# Fitting a Minibinder to a Response Regulator

The surface we are covering belongs to a two-component response regulator, a transcriptional regulatory protein. It is built mainly from two helices and nearby loops. One helix presents a pair of arginines, the other carries a tryptophan among small and charged neighbours, and the loop leading into it adds a lysine and a methionine.

Here is the target: MARIVLIEDSPTDRAVFTQWLRRAGHEVLEADNAEDGLQLVRDQVPQLVLMDVVLPGMSGFQATRAMARDAAIKHIPVIIVSTKAMETDKAWGLRQGAADYIVKPPREDELIARINELVA

And here is our starting design, a helical minibinder of 66 residues: MEITEEELEKVRKLYSDEELRRFIEIMEEDYPKIKTIEDFLENESELDDDEILLFKAYFAAKEILQ

This is the structural model for those sequences.
């Protein structure tokens, strides 16, 4: 069981991912934009962040970089889950500090397995 | 380094000018010694495959925004 911050602006994707995470036994804290999501991360210090890239305002790439540059939270693994599917998108996300990059739509079993591996 | 027309068209369709500017800005912050193709060629042996891919995108982004 881990506390997970989910940063996702799509209500449909947010609902699906939250259901999967809670079914797997995780606590989920939701945000629909990067700025609020980063505040949750700082306030709650979760064990993992699920980060969408296409967000209103600050992008998930920028938010991932902001976490990597913040000494208080840089230890928290970020999985990027995004519709952006180019190899350059994956390389970029990982270079911003993400621990993993998953192209939407993920499989439930794949997403949960990758999360459990990072929070173990 | 050759940036193909096909690569330029993919980037144009998928990314706004603002996204490209941010990408360029961050690339230059992270790799301050590489801003030209000559710089890239001088340093290429020190870069991994992902970094080489990112620099292709970097030079494509700069070409698009000219």
């Amino acid at each position: 069981m881990a506390r997970i911050v989910l940063i996702e602006d799509s209500p449909t994707d947010r609902a699906v991912f939250t259901q999967w995470l809670r079914r797997a036994g995780h606590e989920v804290l939701e945000a629909d934009n990067a700025e609020d999501g980063l505040q949750l991360v700082r306030d709650q210090v979760p064990q993992l962040v699920l980060m969408d890239v296409v967000l209103p305002g600050m992008s998930g790439f920028q938010a991932t970089r902001a976490m990597a540059r913040d000494a208080a939270i840089k230890h928290i693994p970020v999985i990027i889950v995004s519709t952006k599917a180019m190899e350059t998108d994956k390389a970029w996300g990982l270079r911003q500090g993400a621990a993993d990059y998953i192209v939407k739509p993920p499989r439930e079993d794949e997403l949960i397995a990758r999360i459990n591996e990072l929070v173990a | 380094m050759e940036i193909t027309e096909e690569e330029l068209e993919k980037v144009r369709k998928l990314y706004s000018d603002e996204e490209l500017r941010r990408f360029i800005e961050i690339m230059e912050e992270d790799y301050p010694k590489i801003k030209t193709i000559e710089d890239f060629l001088e340093n290429e042996s020190e870069l991994d495959d992902d970094e080489i891919l990112l620099f292709k995108a970097y030079f494509a982004a700069k070409e698009i925004l000219q």

In each round we change the best binder so far, which we call the template, and compare the variant with it. All structures and binding effects here are computed, and it would take experiments to confirm them.

## Round 1: Asp50 to Thr, Glu51 to Arg

We begin in the binder's fourth helix with Asp50 to Thr and Glu51 to Arg, and computed binding goes down sharply. In the template, Asp50 rests against the target's Ala91 and Glu51 against its Arg95. The variant cannot be placed reliably. Removing two negative charges and adding a positive one near Arg95 plausibly causes repulsion, though we cannot divide the blame between the changes.

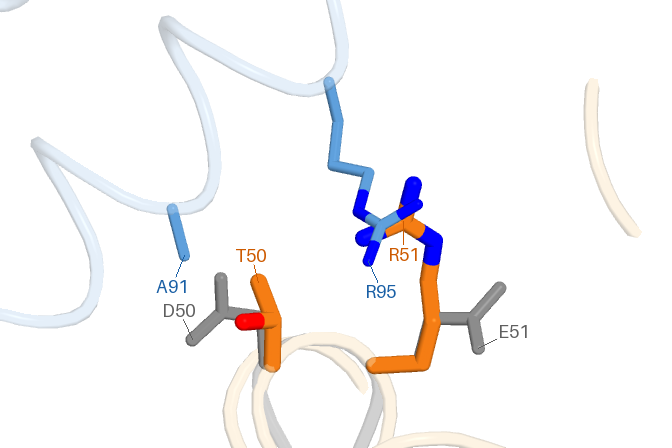
Glu51 to Arg and Asp50 to Thr are laid onto the template's pose near target Ala91 and Arg95, with old side chains in gray, new ones in orange and target residues in blue. Dashes in these pictures mark polar contacts in a single prediction; the text goes by what most predictions agree on, which may be fewer bonds.

## Round 2: Tyr15 to Arg, Leu53 to Glu

With Tyr15 to Arg and Leu53 to Glu, the binder ranks far lower. Tyr15, in a loop, lies against the target's Lys84 and Met86 and hydrogen-bonds to its Asp89. Leu53, in the fourth helix, meets target Glu87 and Thr88. No dependable pose emerges for the variant. Either change could be costly, since each brings like charges together: arginine near Lys84, glutamate near Glu87.

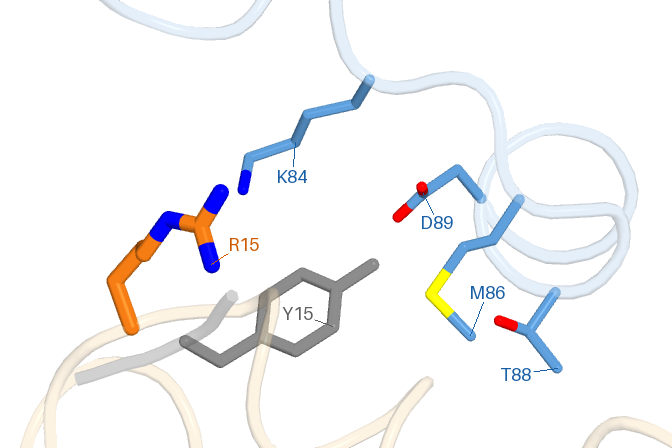
Tyr15 to Arg is overlaid on the template's pose beside target Lys84, Met86, Thr88 and Asp89.

## Round 3: Ile26 to Leu, Glu29 to Lys

In the binder's second helix, Ile26 to Leu and Glu29 to Lys give a variant that is far inferior by the score. Ile26 sits against the target's Arg65 and Trp92, while Glu29 forms salt bridges with its Arg65 and Arg69. The variant's position is uncertain. Charge reversal is the more drastic change and the likelier cause, but this pair alone cannot tell us.

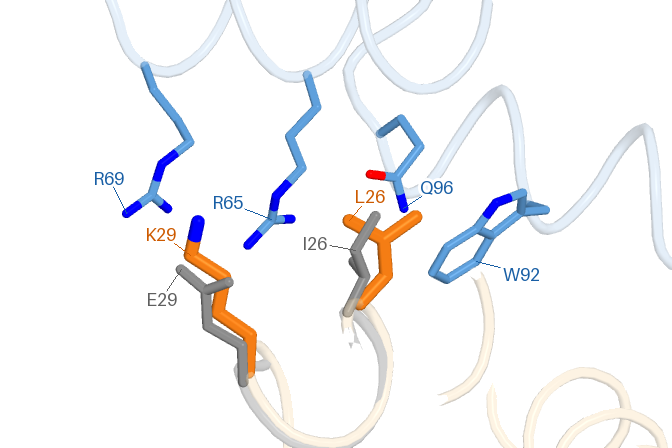
Ile26 to Leu and Glu29 to Lys appear on the template's pose with target Arg65, Arg69, Trp92 and Gln96.

## Round 4: Phe23 to Ile, Leu54 to Arg

Next come Phe23 to Ile and Leu54 to Arg, and computed binding goes down steeply. From the binder's second and fourth helices, both original residues touch the target's Trp92, and Leu54 also reaches its Ala91 and Arg95. We get no trustworthy pose to inspect. The variant probably gives up nonpolar packing around the tryptophan, and it may also be repelled by Arg95.

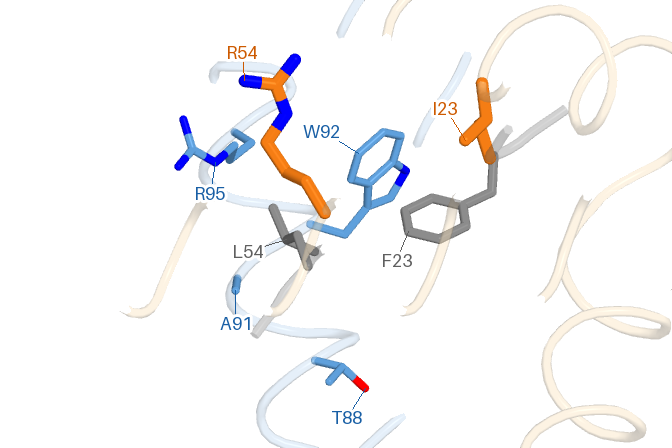
Leu54 to Arg and Phe23 to Ile are shown with target Thr88, Ala91, Trp92 and Arg95.

## Round 5: Glu19 to Gln, Glu51 to Tyr

Changing Glu19 to Gln and Glu51 to Tyr leaves the binder ranked much lower. Glu19, in the second helix, only grazes the target's Lys84, while Glu51 lies along its Arg95. The variant has no settled placement. Both changes remove an acid near a basic target residue, so weaker electrostatic attraction is a reasonable guess.

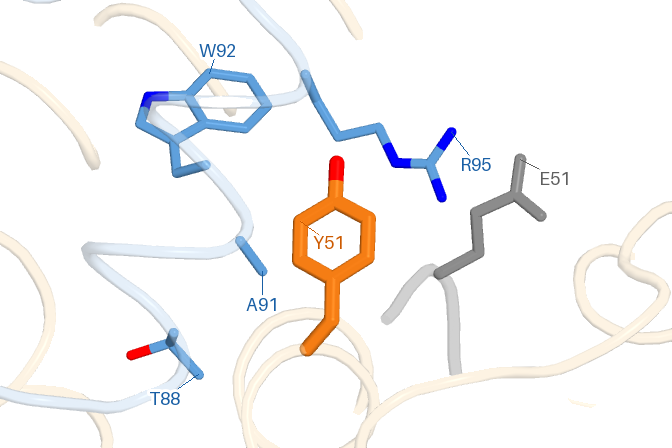
Glu51 to Tyr is laid onto the template's pose near target Thr88, Ala91, Trp92 and Arg95.

## Round 6: Leu53 to Phe

A single change, Leu53 to Phe, makes the binder greatly inferior by the score. The leucine fits against the target's Glu87 and Thr88, whereas the phenylalanine variant finds no convincing pose. Both side chains are hydrophobic, which suggests a problem of shape: a rigid ring may not fit here.

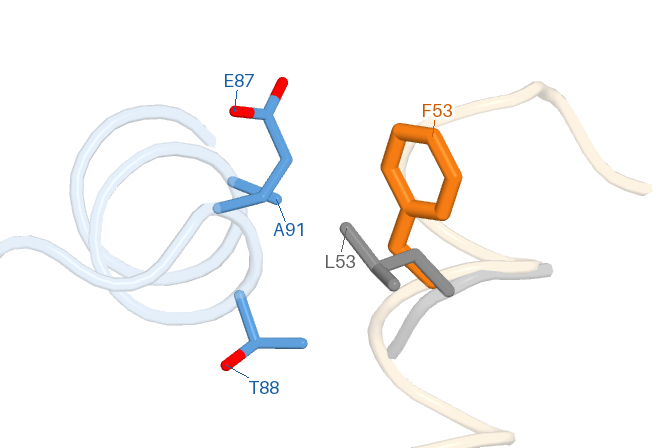
Leu53 to Phe is seen beside target Glu87, Thr88 and Ala91.

## Round 7: Arg22 to Leu, Glu29 to Lys

When we pair Arg22 to Leu with Glu29 to Lys, computed binding goes down. In the template's second helix, Arg22 leans on the target's Gln62, and Glu29 pairs with its Arg65 and Arg69. The new arrangement is too uncertain to read, but a lysine facing two arginines is again a likely liability.

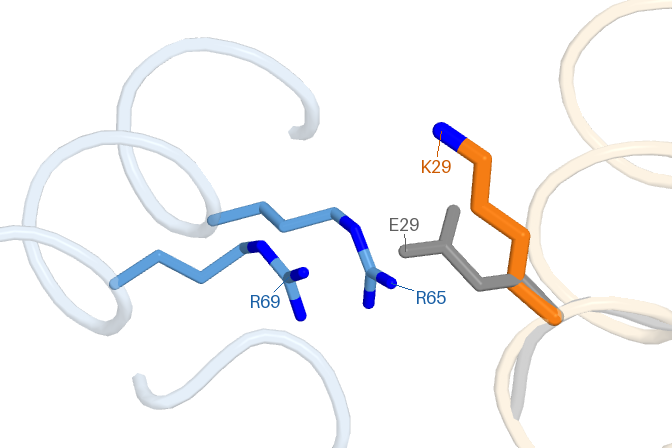
Glu29 to Lys is overlaid on the template's pose with target Arg65 and Arg69.

## Round 8: Glu29 to Lys

Now we take Glu29 to Lys alone, and the binder ranks far lower. Replacing the acid that bridges the target's Arg65 and Arg69 is enough to lose a reliable pose, presumably because attraction becomes repulsion. This change could account for round 3 by itself. The milder loss in round 7 hints that replacing the binder's Arg22 offsets some of the damage.

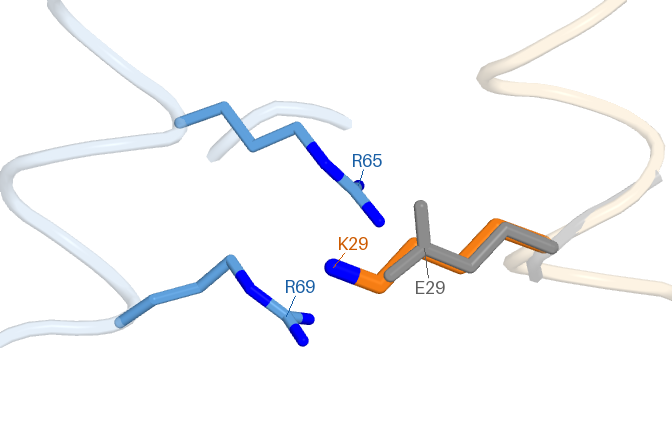
The lone change Glu29 to Lys is drawn on the template's pose near target Arg65 and Arg69.

## Round 9: Phe23 to Ala

Trimming Phe23 to Ala gives a binder that is inferior by the score. The ring lies against the target's Trp92 in the template, and without it the binder's placement becomes doubtful. Alanine's methyl group is probably too short to replace that aromatic contact.

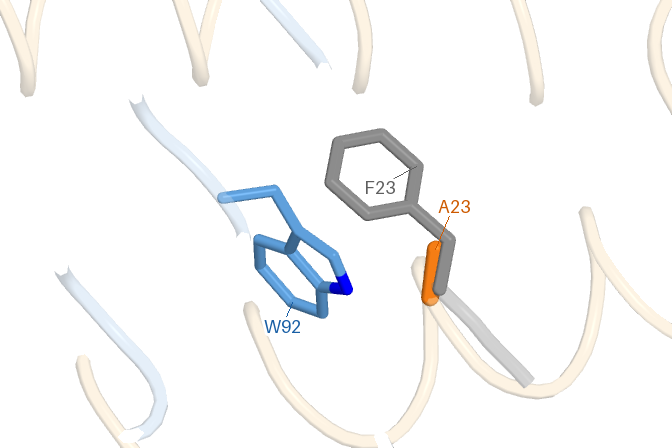
Phe23 to Ala is shown next to target Trp92.

## Round 10: Asp30 to Trp

With Asp30 to Trp, in the binder's second helix, computed binding goes down a long way. The aspartate makes a salt bridge with the target's Arg65, and the variant has no well-defined pose. Tryptophan cannot supply that charge, and its bulk may add to the cost. Our template is still the starting design.

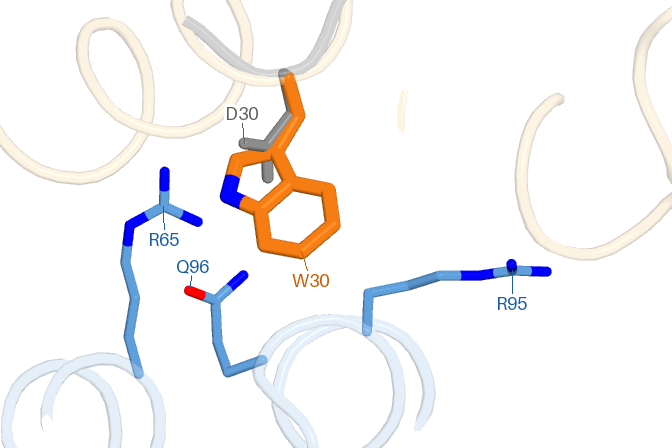
Asp30 to Trp is laid onto the template's pose among target Arg65, Arg95 and Gln96.

## Round 11: Leu54 to Phe

With Leu54 to Phe, in the binder's fourth helix, computed binding goes up sharply, and the variant becomes the template. The ring keeps leucine's contacts with the target's Ala91, Trp92 and Arg95 and also reaches Thr88. Elsewhere, binder Tyr15 settles against target Asp89, binder Arg22 hydrogen-bonds to the backbone of target Gly57, and binder Leu53 loses touch with target Glu87.

The larger nonpolar side chain seems to fill this patch more completely. Notice that the same substitution one position earlier, in round 6, has the opposite effect.

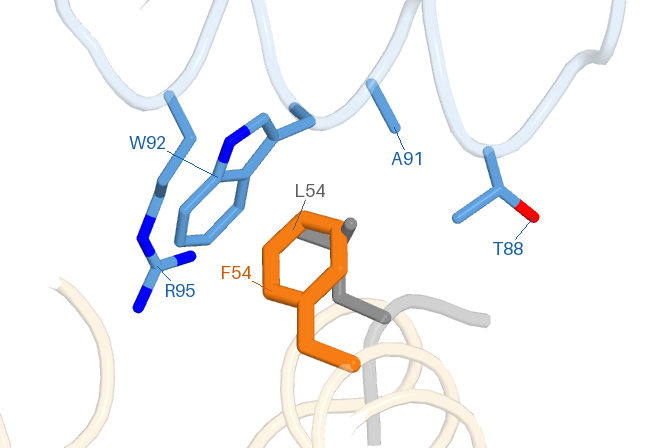
Leu54 to Phe is shown with target Thr88, Ala91, Trp92 and Arg95.

## Round 12: Arg22 to Glu

Reversing a charge with Arg22 to Glu makes the binder superior by the score, so we carry it forward. The arginine hydrogen-bonds to the target's Gln62 and to the backbone of its Gly57. Glutamate gives up both bonds, stays against Gln62 and forms a hydrogen bond to target Ser59. That bond may be better placed, or the arginine-bearing target helix may prefer a less positive partner, which would also fit the hint from leucine in round 7.

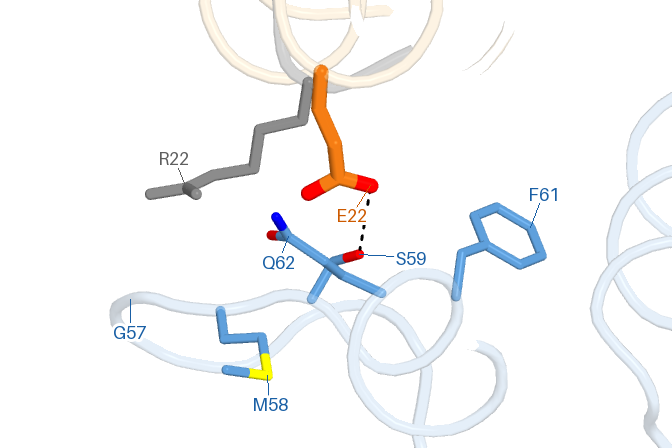
Arg22 to Glu is seen near target Gly57, Met58, Ser59, Phe61 and Gln62.

## Round 13: Ala57 to Phe

Ala57 to Phe, in the binder's fourth helix, leaves computed binding essentially unchanged. Alanine has no lasting contact with the target, whereas the ring reaches its Thr88, and binder Leu53 regains target Glu87. These added contacts bring no clear benefit, and the template stays as it is.

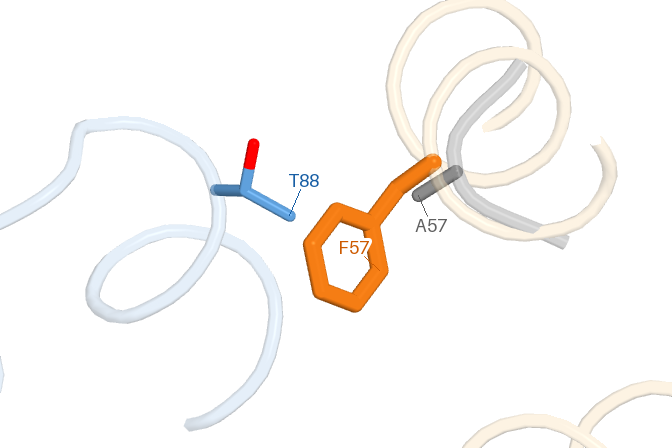
Ala57 to Phe appears beside target Thr88.

## Round 14: Lys10 to Ile

In the binder's first helix we change Lys10 to Ile, and the variant ranks about level with the template. The lysine rests on the target's Met86, while isoleucine makes no consistent contact. That interaction apparently contributes little. The template keeps Lys10.

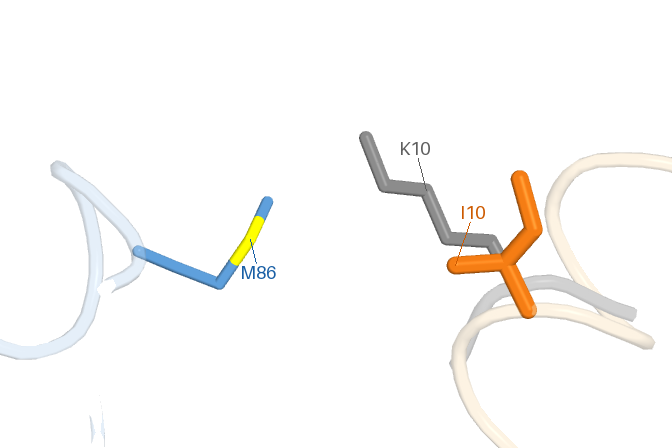
Lys10 to Ile is shown near target Met86.

## Round 15: Glu7 to Tyr, Ala57 to Phe

Combining Glu7 to Tyr with Ala57 to Phe gives a binder that ranks higher, and both changes enter the template. Neither original residue has a steady hold on the target. Tyr7, in the first helix, just brushes the target's Met86 and Thr88, and Phe57 sits against Thr88. The binder's Tyr15, Asp50 and Leu53 also pick up contacts with target Met86, Ala91 and Glu87, respectively.

Since Phe57 alone is neutral, Tyr7 appears to matter, by itself or together with Phe57. Its own faint contacts hardly explain the gain.

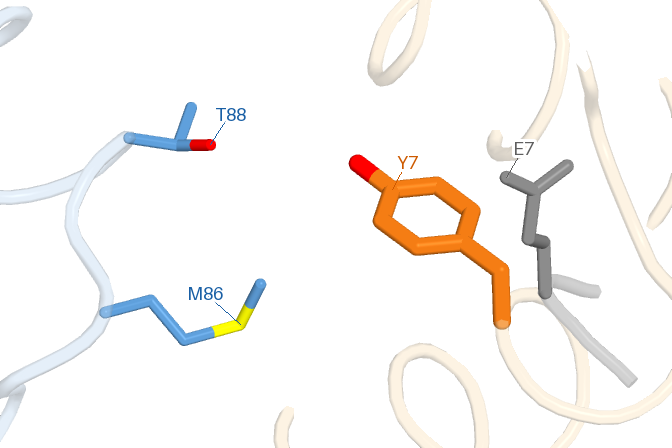
Glu7 to Tyr is drawn with target Met86 and Thr88.

## Round 16: Glu19 to Leu, Phe54 to Ile

After Glu19 to Leu and Phe54 to Ile, computed binding goes down, and we keep neither. In this template Glu19 has a salt bridge with the target's Lys84, whereas leucine only skims its Ser59, Phe61 and Lys84. Ile54 retains target Ala91 and Trp92 but loses Arg95. Binder Tyr7 gains contact with target Met86, and binder Glu22 bonds to the backbone of target Ser59, evidently without making up the difference. The lost charge pair, the smaller side chain at 54, or both could be responsible.

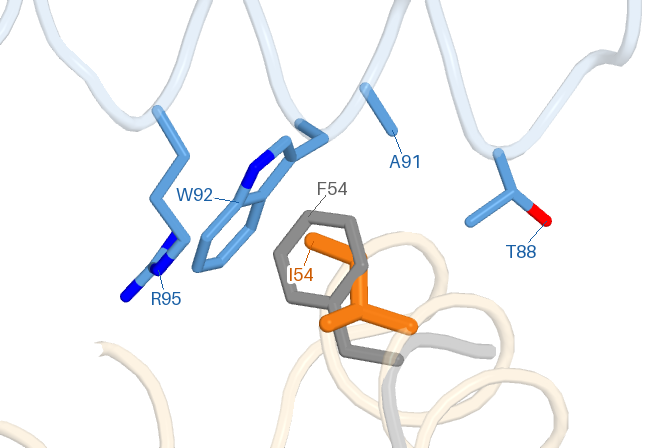
Phe54 to Ile is shown among target Thr88, Ala91, Trp92 and Arg95.

## What this target wants from a binder

The best design is the template from round 15, carrying Glu7 to Tyr, Arg22 to Glu, Leu54 to Phe and Ala57 to Phe. It ranks far higher than the start, and its interface is predicted with confidence.

Here is its sequence: MEITEEYLEKVRKLYSDEELREFIEIMEEDYPKIKTIEDFLENESELDDDEILFFKFYFAAKEILQ

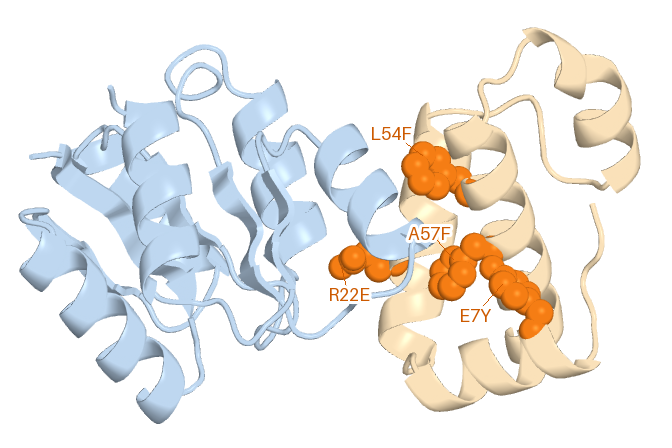
The whole final complex shows the target in pale blue and the binder in pale orange, with side chains that differ from the start as orange spheres.

The predictions favor a nonpolar centre around the target's Trp92, supplied by the binder's Phe23, Ile26, Met27 and Phe54. The evidence for aromatic rings is clearest at 54, where phenylalanine far outranks leucine, and at 23, where it outranks alanine.

Around that centre, they favor acids facing the target's basic residues: binder Glu29 and Asp30 toward Arg65, Glu29 also toward Arg69, Asp48 and Glu51 toward Arg95, and Glu19 toward Lys84. Single changes support this at 29 and 30, while the rest relies on contacts or paired changes. At binder position 22, glutamate is preferred to arginine.

Toward the edge, the best design keeps Tyr15 against the target's Lys84, Met86 and Asp89, and Leu53 against its Glu87 and Thr88. The binder's Tyr7 and Phe57 are favored as a pair.

The predictions argue against placing positive charges opposite the target's arginines, stripping away the acids that face them, or shrinking the rings beside its Trp92. Extra bulk has to suit its position: phenylalanine at 53 and tryptophan at 30 each carry a large cost in computed binding, while phenylalanine at 54 brings the largest predicted gain.